The target is 2-amino-4-hydroxy-6-hydroxymethyldihydropteridine diphosphokinase from an unclassified Candidatus Peregrinibacteria.

Target sequence: MIYYLGLGTNLGDKELNLKNAIFELGKKAKILKKSSIYYSKPMGPKNQEDFLNMAVKIEADLEPLALLEFVKKLEKEMGRIKIKKWGPRIIDIDILFVEGKEKRKKKKEIFDGGEKLIIPHKGILEREFVLYPLEEIAPGLIAEFFNEKWEEIIKKAKYKVDLSQTKAII

Starting nanobody, numbered sequentially along the chain: QVKLEESGGGLVQAGGSLRLSCAASGRISDTHIMGWFRQTPGKERELVAAIFWNSPATHYADSVKGRFTISRDNAKSTVYLQMNSLKPEDTAVYYCAAVDSSGNWAYWGPGTQVTVSS

In silico complex, binder last:
Amino acid sequence: MIYYLGLGTNLGDKELNLKNAIFELGKKAKILKKSSIYYSKPMGPKNQEDFLNMAVKIEADLEPLALLEFVKKLEKEMGRIKIKKWGPRIIDIDILFVEGKEKRKKKKEIFDGGEKLIIPHKGILEREFVLYPLEEIAPGLIAEFFNEKWEEIIKKAKYKVDLSQTKAII
Amino acid sequence: QVKLEESGGGLVQAGGSLRLSCAASGRISDTHIMGWFRQTPGKERELVAAIFWNSPATHYADSVKGRFTISRDNAKSTVYLQMNSLKPEDTAVYYCAAVDSSGNWAYWGPGTQVTVSS
Repeated sequence: MIYYLGLGTNLGDKELNLKNAIFELGKKAKILKKSSIYYSKPMGPKNQEDFLNMAVKIEADLEPLALLEFVKKLEKEMGRIKIKKWGPRIIDIDILFVEGKEKRKKKKEIFDGGEKLIIPHKGILEREFVLYPLEEIAPGLIAEFFNEKWEEIIKKAKYKVDLSQTKAII
Repeated sequence: QVKLEESGGGLVQAGGSLRLSCAASGRISDTHIMGWFRQTPGKERELVAAIFWNSPATHYADSVKGRFTISRDNAKSTVYLQMNSLKPEDTAVYYCAAVDSSGNWAYWGPGTQVTVSS
């Protein structure tokens, strides 16, 4: 299955956190594409550092709920430092999109297995720090799935990036 | 390497329009985002508009939304900035810029002056 994941961090060595998350993902999945790193201001408490966000395209032989369990475990293992609610984070890993083996079309799905997973991720259209990395690695994916022009999608976004700053992950 | 050169700047009255052009040459495939920055004396450069080279995706600063339109012509390797309803506060040197393969804004044109008179 093909998945698109969002990665975010605003605590510690932020670039290293992203590198480590990608390395750990690579143990269970093939990393097909990585976006640049995008910068955004924190949305919660003002005493937080800036967020770094990126997107990755992966291929994994895991069902969506199994992947969710894996990424949540990885977040906990990396985030052993106690943080405030809505506060700084070592790493966030979100499942943004999933593609079926035989289908090109993306669908909004709710998986029923005791945990709820909504794909596409509910926050996608509000978050420039998801929209821009995804557009970099999957041009036209968002517009096609939501059947809407980019201009209209980006008007609705509430959470901004600073596009004057971008950086590749090495 | 990407080389950028702006044209179309000049003097215009408030409420008027200008169209800036940025001719790109060299390894354009090294960039995924191109854009326009502007700078007034004593201030930092600010991103005005950006466009993805391989997607219709665009971005605008809040101060120019609804008035400025960024576009591109891949066959001519050219990016445009259509500036309508110009205001005196739009007066600046406008720079075309491109992101390199490392994701940094590394390629810059020499800049073109836009002056909006009251």

All structures and effects described here are computational predictions for the binding interface, not measurements.

## Variant 1: p.Ala57Leu + p.Gly103Asn

In the starting binder, which is the first baseline, Ala57 of CDR2 rests against target Glu135 and Trp150, while Gly103 of CDR3 hydrogen-bonds through its backbone to target Thr166. The variant ranks far worse and yields no reliable binding arrangement. Either small residue may occupy a space too tight for its replacement.

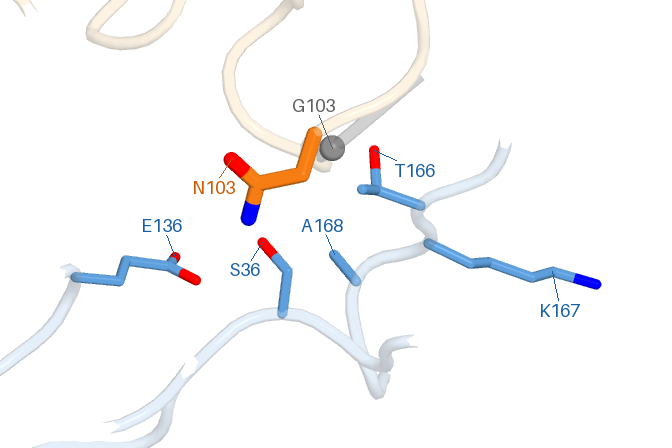
p.Gly103Asn is overlaid on the baseline pose near target Thr166, Lys167 and Ala168, with the old residue gray, the new one orange and the target's residues blue. Here and below, any dashes link polar atoms that lie close in one sampled model; the text goes by what most predictions agree on, which may be fewer bonds.

## Variant 2: p.Phe52Ile + p.Gly103His

Binder Phe52, in CDR2, lies against target Tyr132, Glu135 and Glu136, and Gly103 again supplies the backbone bond to Thr166. The predicted effect is strongly negative, with no dependable placement of the binder. Losing a flat aromatic surface and crowding CDR3 are both plausible causes.

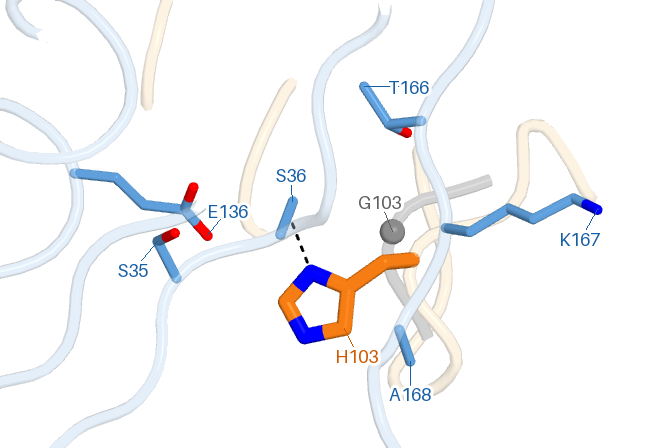
p.Gly103His is shown near target Thr166, Lys167 and Ala168.

## Variant 3: p.Asn54Phe + p.Ala57Val

Within CDR2, Asn54 grazes target Pro139, and Ala57 meets target Glu135 and Trp150. This pair comes out far behind in the prediction, and its position on the target is uncertain. A second failure involving a larger residue 57 suggests limited room there, although Phe54 could also be responsible.

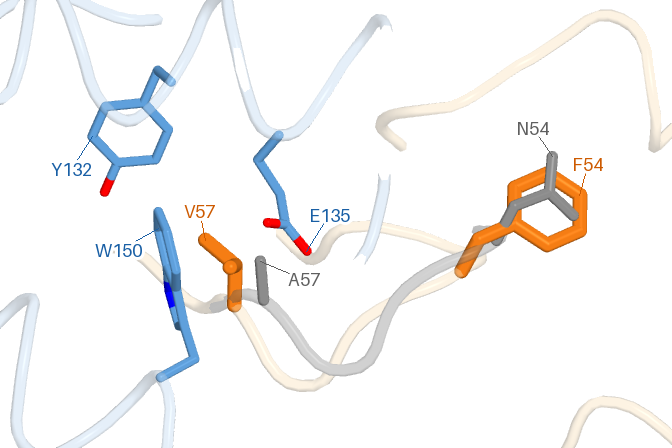
p.Ala57Val + p.Asn54Phe is shown with target Tyr132, Glu135 and Trp150.

## Variant 4: p.His32Leu + p.Val99Lys

His32 of CDR1 leans on target Glu136, whereas Val99 of CDR3 only brushes target Thr166. The combination is predicted to be helpful and becomes the baseline.

Leu32 keeps the Glu136 contact, and Lys99 hydrogen-bonds to the backbone of target Gln165. Binder Asn104 settles against Thr166, while Ser102, Gly103 and Trp105 lose their bonds to target Ala168, Thr166 and Ser164, respectively. Lysine's reach and positive charge probably suit this polar patch near Glu136, but its contribution cannot be separated from leucine's.

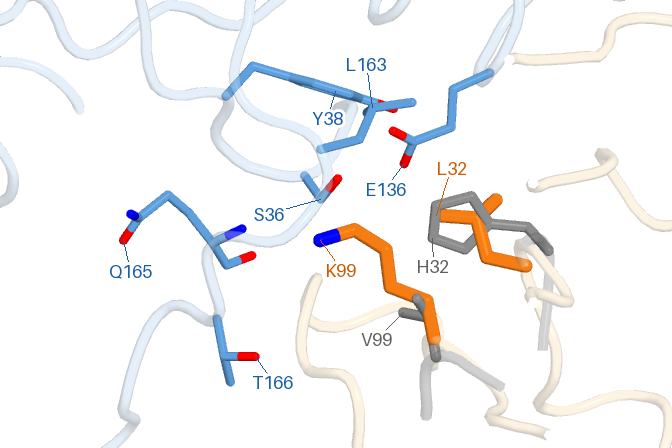
p.His32Leu + p.Val99Lys is shown with target Glu136, Gln165 and Thr166.

## Variant 5: p.Thr31Val + p.Pro56Gly

Thr31 of CDR1 makes no consistent contact with the target, and Pro56 of CDR2 barely reaches target Glu151. The variant ranks better, so both substitutions join Leu32 and Lys99 in the baseline.

Neither new residue touches the target steadily. Instead, binder Asn54 now rests on target Pro139, and Lys99 hydrogen-bonds to target Ser36 and Tyr38. Binder Ser55 and Asn104 stop packing against Glu135 and Thr166, respectively. The benefit appears indirect, perhaps because exchanging rigid proline for flexible glycine lets CDR2 settle differently, though Val31 may contribute.

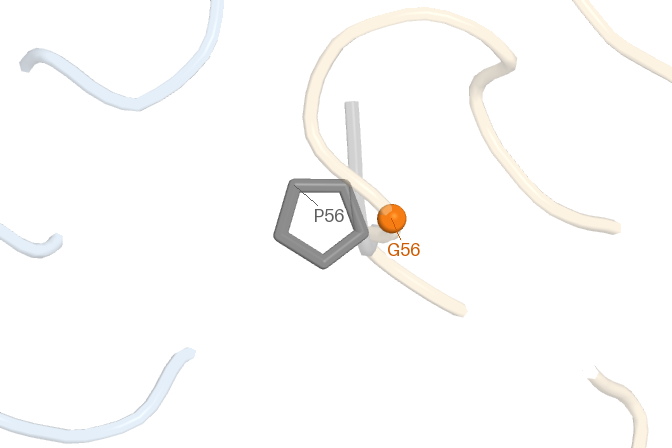
p.Pro56Gly is shown with no target residue near enough to be drawn.

## Variant 6: p.Ser55Asp + p.Thr58Leu

In CDR2, Ser55 hydrogen-bonds to target Glu135 and touches Pro139, while the backbone of Thr58 bonds to target Trp150. The change is predicted to be very harmful.

Asp55 retains Pro139 and bonds to the backbone of target Gly140, but places a negative charge beside Glu135. Leu58 preserves the Trp150 bond and adds contact with target Glu151. Repulsion in place of a hydrogen bond is a likely cost, and leucine may suit its acidic neighbor poorly.

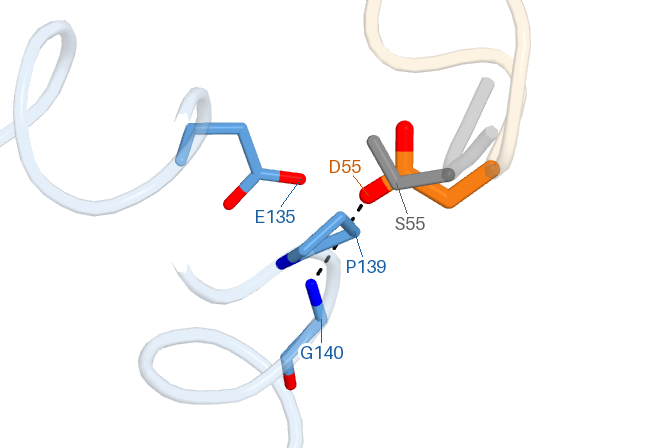
p.Ser55Asp is shown with target Glu135, Pro139 and Gly140.

## Variant 7: p.Phe52Tyr + p.Thr58Val

Binder Phe52 covers target Tyr132, Glu135 and Glu136, and Thr58 holds Trp150 through its backbone. The variant comes out behind in the prediction.

Tyr52 gains a hydrogen bond to target Tyr38 but leaves Glu135. Val58 keeps the Trp150 bond and touches Glu151. Elsewhere, binder Ser102 gains a backbone bond to target Ile169, Asn54 leaves Pro139, and Lys99 loses the salt bridge to Glu136 and hydrogen bond to Thr166 that it makes in the baseline. The new bonds apparently fail to offset these losses.

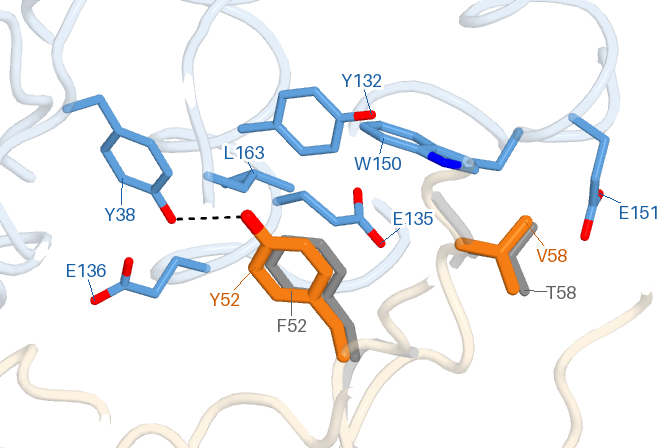
p.Phe52Tyr + p.Thr58Val is shown with target Tyr38, Tyr132, Glu136, Trp150 and Glu151.

## Variant 8: p.Ile33Leu + p.His59Thr

Ile33 of CDR1 lightly touches target Tyr38, Glu136 and Leu163. His59 of CDR2 hydrogen-bonds to target Tyr132 and lies against both it and Leu163. The pair ranks much worse.

Leu33 has no stable contact, and Thr59 keeps Tyr132 but loses Leu163. The binder's Asn54 contact with Pro139 and Lys99 bond to Thr166 also disappear. Threonine may be too short to span the surface that histidine covers.

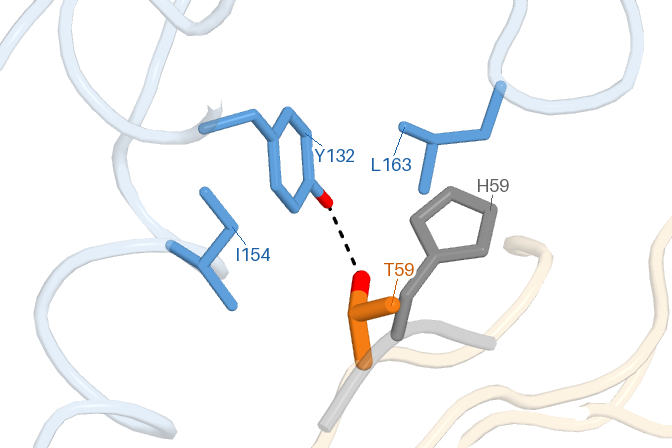
p.His59Thr is shown with target Tyr132, Ile154 and Leu163.

## Variant 9: p.His59Leu + p.Ser102Ile

Binder His59 bridges target Tyr132 and Leu163, and in the current baseline Ser102 of CDR3 again bonds backbone to backbone with target Ala168. The predicted effect is severely negative, and no credible complex emerges. Leucine cannot reproduce histidine's side-chain hydrogen bond, and branched isoleucine might distort CDR3.

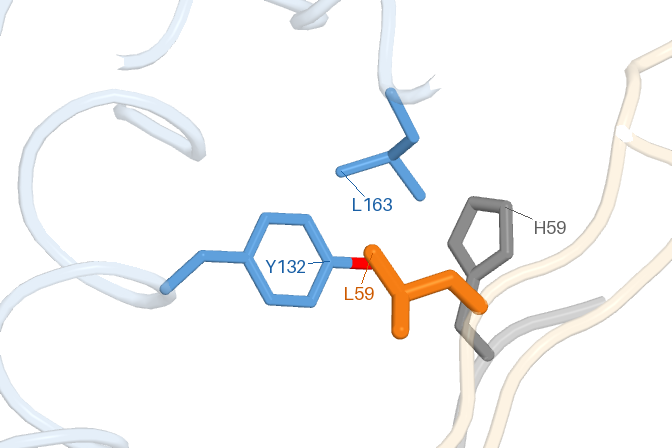
p.His59Leu is shown with target Tyr132 and Leu163.

## Variant 10: p.Leu32Ala + p.Phe52Leu

Binder Leu32 now only skims target Glu136, while Phe52 sits against Tyr132, Glu135 and Glu136. This variant ranks worse.

Ala32 grazes target Ser36 and Glu136, and Leu52 keeps phenylalanine's partners. Binder Ile33, Ser55 and Lys99 gain contacts with Tyr38, Glu135 and the Leu163 backbone, respectively. However, Asn54 leaves Pro139, Thr58 loses its Trp150 bond, and His59 no longer packs against Tyr132. The smaller side chains may let CDR2 shift out of position.

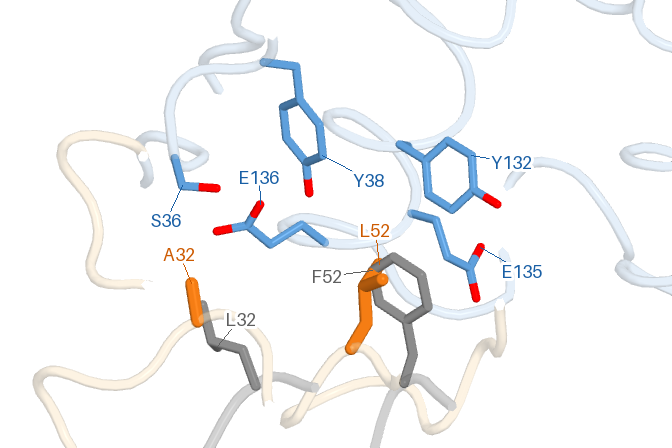
p.Phe52Leu + p.Leu32Ala is shown with target Ser36, Tyr132, Glu135 and Glu136.

## Variant 11: p.His59Arg + p.Gly103Arg

Binder His59 engages target Tyr132 and Leu163, and Gly103 has regained its backbone bond to Thr166 in this baseline. The variant falls far behind in the prediction.

Arg59 keeps histidine's contacts, adding a salt bridge to target Glu128 and a bond to the Val161 backbone. Binder Lys65 also escapes the like charge of target Lys160. Arg103, though, loses Thr166 and merely brushes Ala168. Binder Asn104 engages Thr166, while Lys99 loses its bonds to that residue and Tyr38. Disruption of CDR3 may outweigh the gains at position 59.

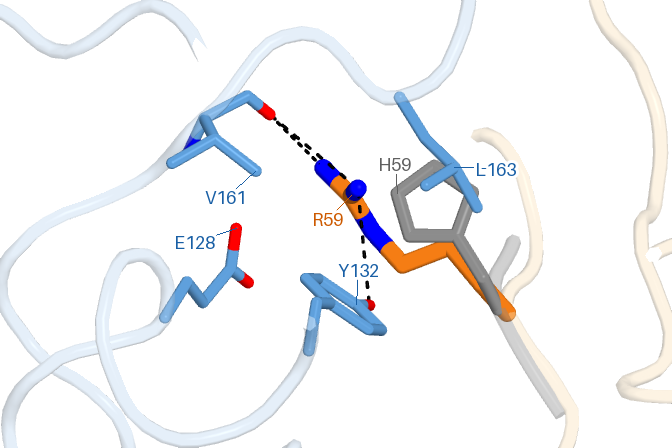
p.His59Arg is shown with target Glu128, Tyr132, Val161 and Leu163.

## Variant 12: p.Ile33Ser + p.Gly103Asp

Binder Ile33 borders target Tyr38, Glu136 and Leu163, and Gly103 bonds to Thr166. The substitutions are predicted to be highly harmful, leaving the binding geometry unresolved. The result fits a need for glycine's small size or flexibility at 103, although serine also removes hydrophobic bulk at 33.

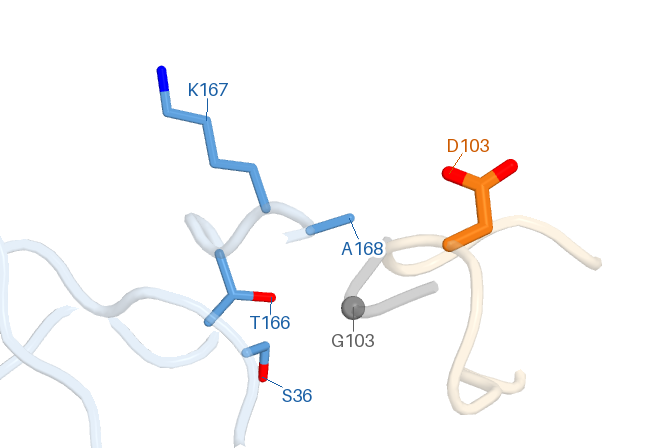
p.Gly103Asp is overlaid on the baseline pose near target Ser36, Thr166, Lys167 and Ala168.

## Variant 13: p.Ala50Leu + p.Phe52Leu

In CDR2, Ala50 just reaches target Leu163, and Phe52 contacts Tyr132, Glu135 and Glu136. The variant ranks far worse, without a trustworthy docking position. Because Leu52 still allows a complex in variant 10, crowding by Leu50 is a reasonable, though unisolated, explanation.

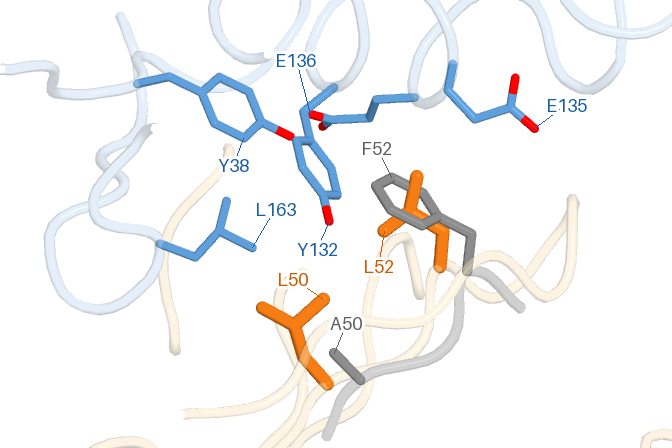
p.Phe52Leu + p.Ala50Leu is shown with target Tyr132, Glu135, Glu136 and Leu163.

## Variant 14: p.Leu32Tyr + p.Thr58Met

Binder Leu32 makes slight contact with target Glu136, and Thr58 provides the backbone bond to Trp150. The predicted effect is large and negative.

Tyr32 packs more fully against Glu136, while Met58 keeps the Trp150 bond and touches Glu151. These contacts do not explain the decline, although every hydrophobic replacement at 58 accompanies a worse result.

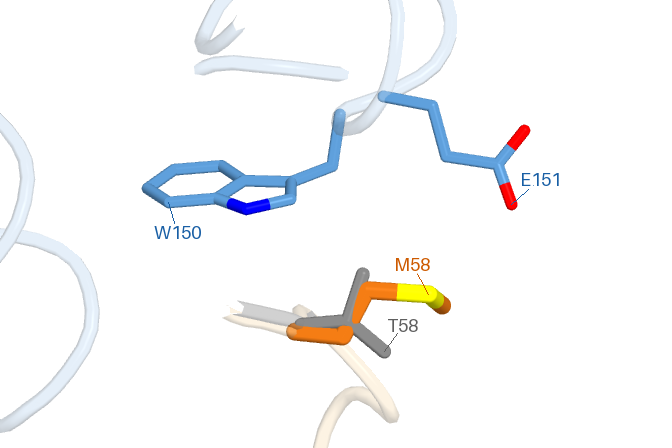
p.Thr58Met is shown with target Trp150 and Glu151.

## Variant 15: p.Ser55Ala + p.Gly103Ile

Binder Ser55 bonds to target Glu135 and rests on Pro139, while Gly103 bonds to Thr166. The pair comes out behind in the prediction.

Ala55 retains only Pro139, and Ile103 only grazes target Ala168. Binder Asn104 gains bonds to Ser164 and Thr166, but Lys99 loses its Glu136 salt bridge and its bonds to Tyr38 and Thr166. Removal of the serine hydroxyl and rearrangement of CDR3 probably both matter.

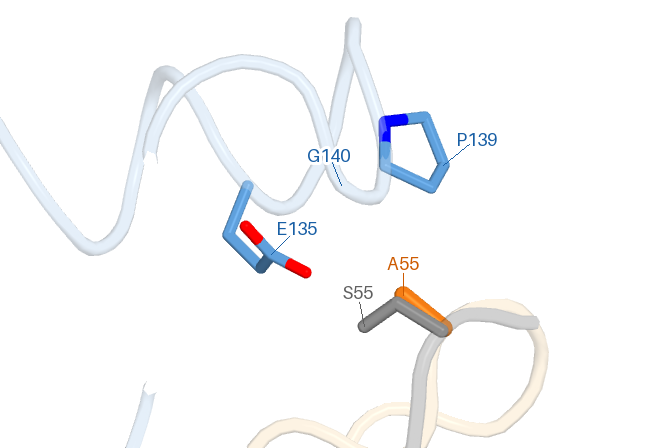
p.Ser55Ala is shown with target Glu135, Pro139 and Gly140.

## The final design and the target's preferences

Variant 5 is the best design, carrying p.Thr31Val + p.His32Leu + p.Pro56Gly + p.Val99Lys. It ranks far better than the starting binder, and its interface is predicted with moderate confidence.

Final sequence: QVKLEESGGGLVQAGGSLRLSCAASGRISDVLIMGWFRQTPGKERELVAAIFWNSGATHYADSVKGRFTISRDNAKSTVYLQMNSLKPEDTAVYYCAAKDSSGNWAYWGPGTQVTVSS

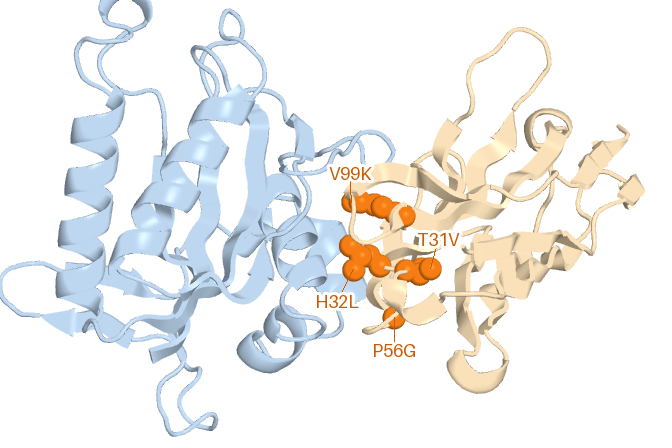
The final complex is shown with the target pale blue, the binder pale orange and the substituted side chains as orange spheres.

Since all substitutions come in pairs, individual preferences remain inferences. In CDR2, the predictions favor phenylalanine at 52 against target Tyr132, Glu135 and Glu136, and a small hydrogen-bond donor at 55 for Glu135. They also favor alanine at 50 and 57, threonine at 58 beside Trp150, and histidine at 59 spanning Tyr132 and Leu163. Glycine at 56 may help this loop settle.

In CDR3, they favor a long, positive side chain at 99, where lysine reaches target Ser36, Tyr38, Glu136 and Thr166. Ser102 and Gly103 supply backbone bonds to target Ala168 and Thr166. Binder Trp105 and framework Phe37 and Leu47, none of them varied, cover the target's Leu163–Ser164 segment.

The predictions disfavor a negative charge beside Glu135, added bulk at 50 or 57, hydrophobic replacements at 58, and every tested replacement of Gly103. New contacts also tend to be a poor exchange when they come at the expense of the bonds made by Lys99.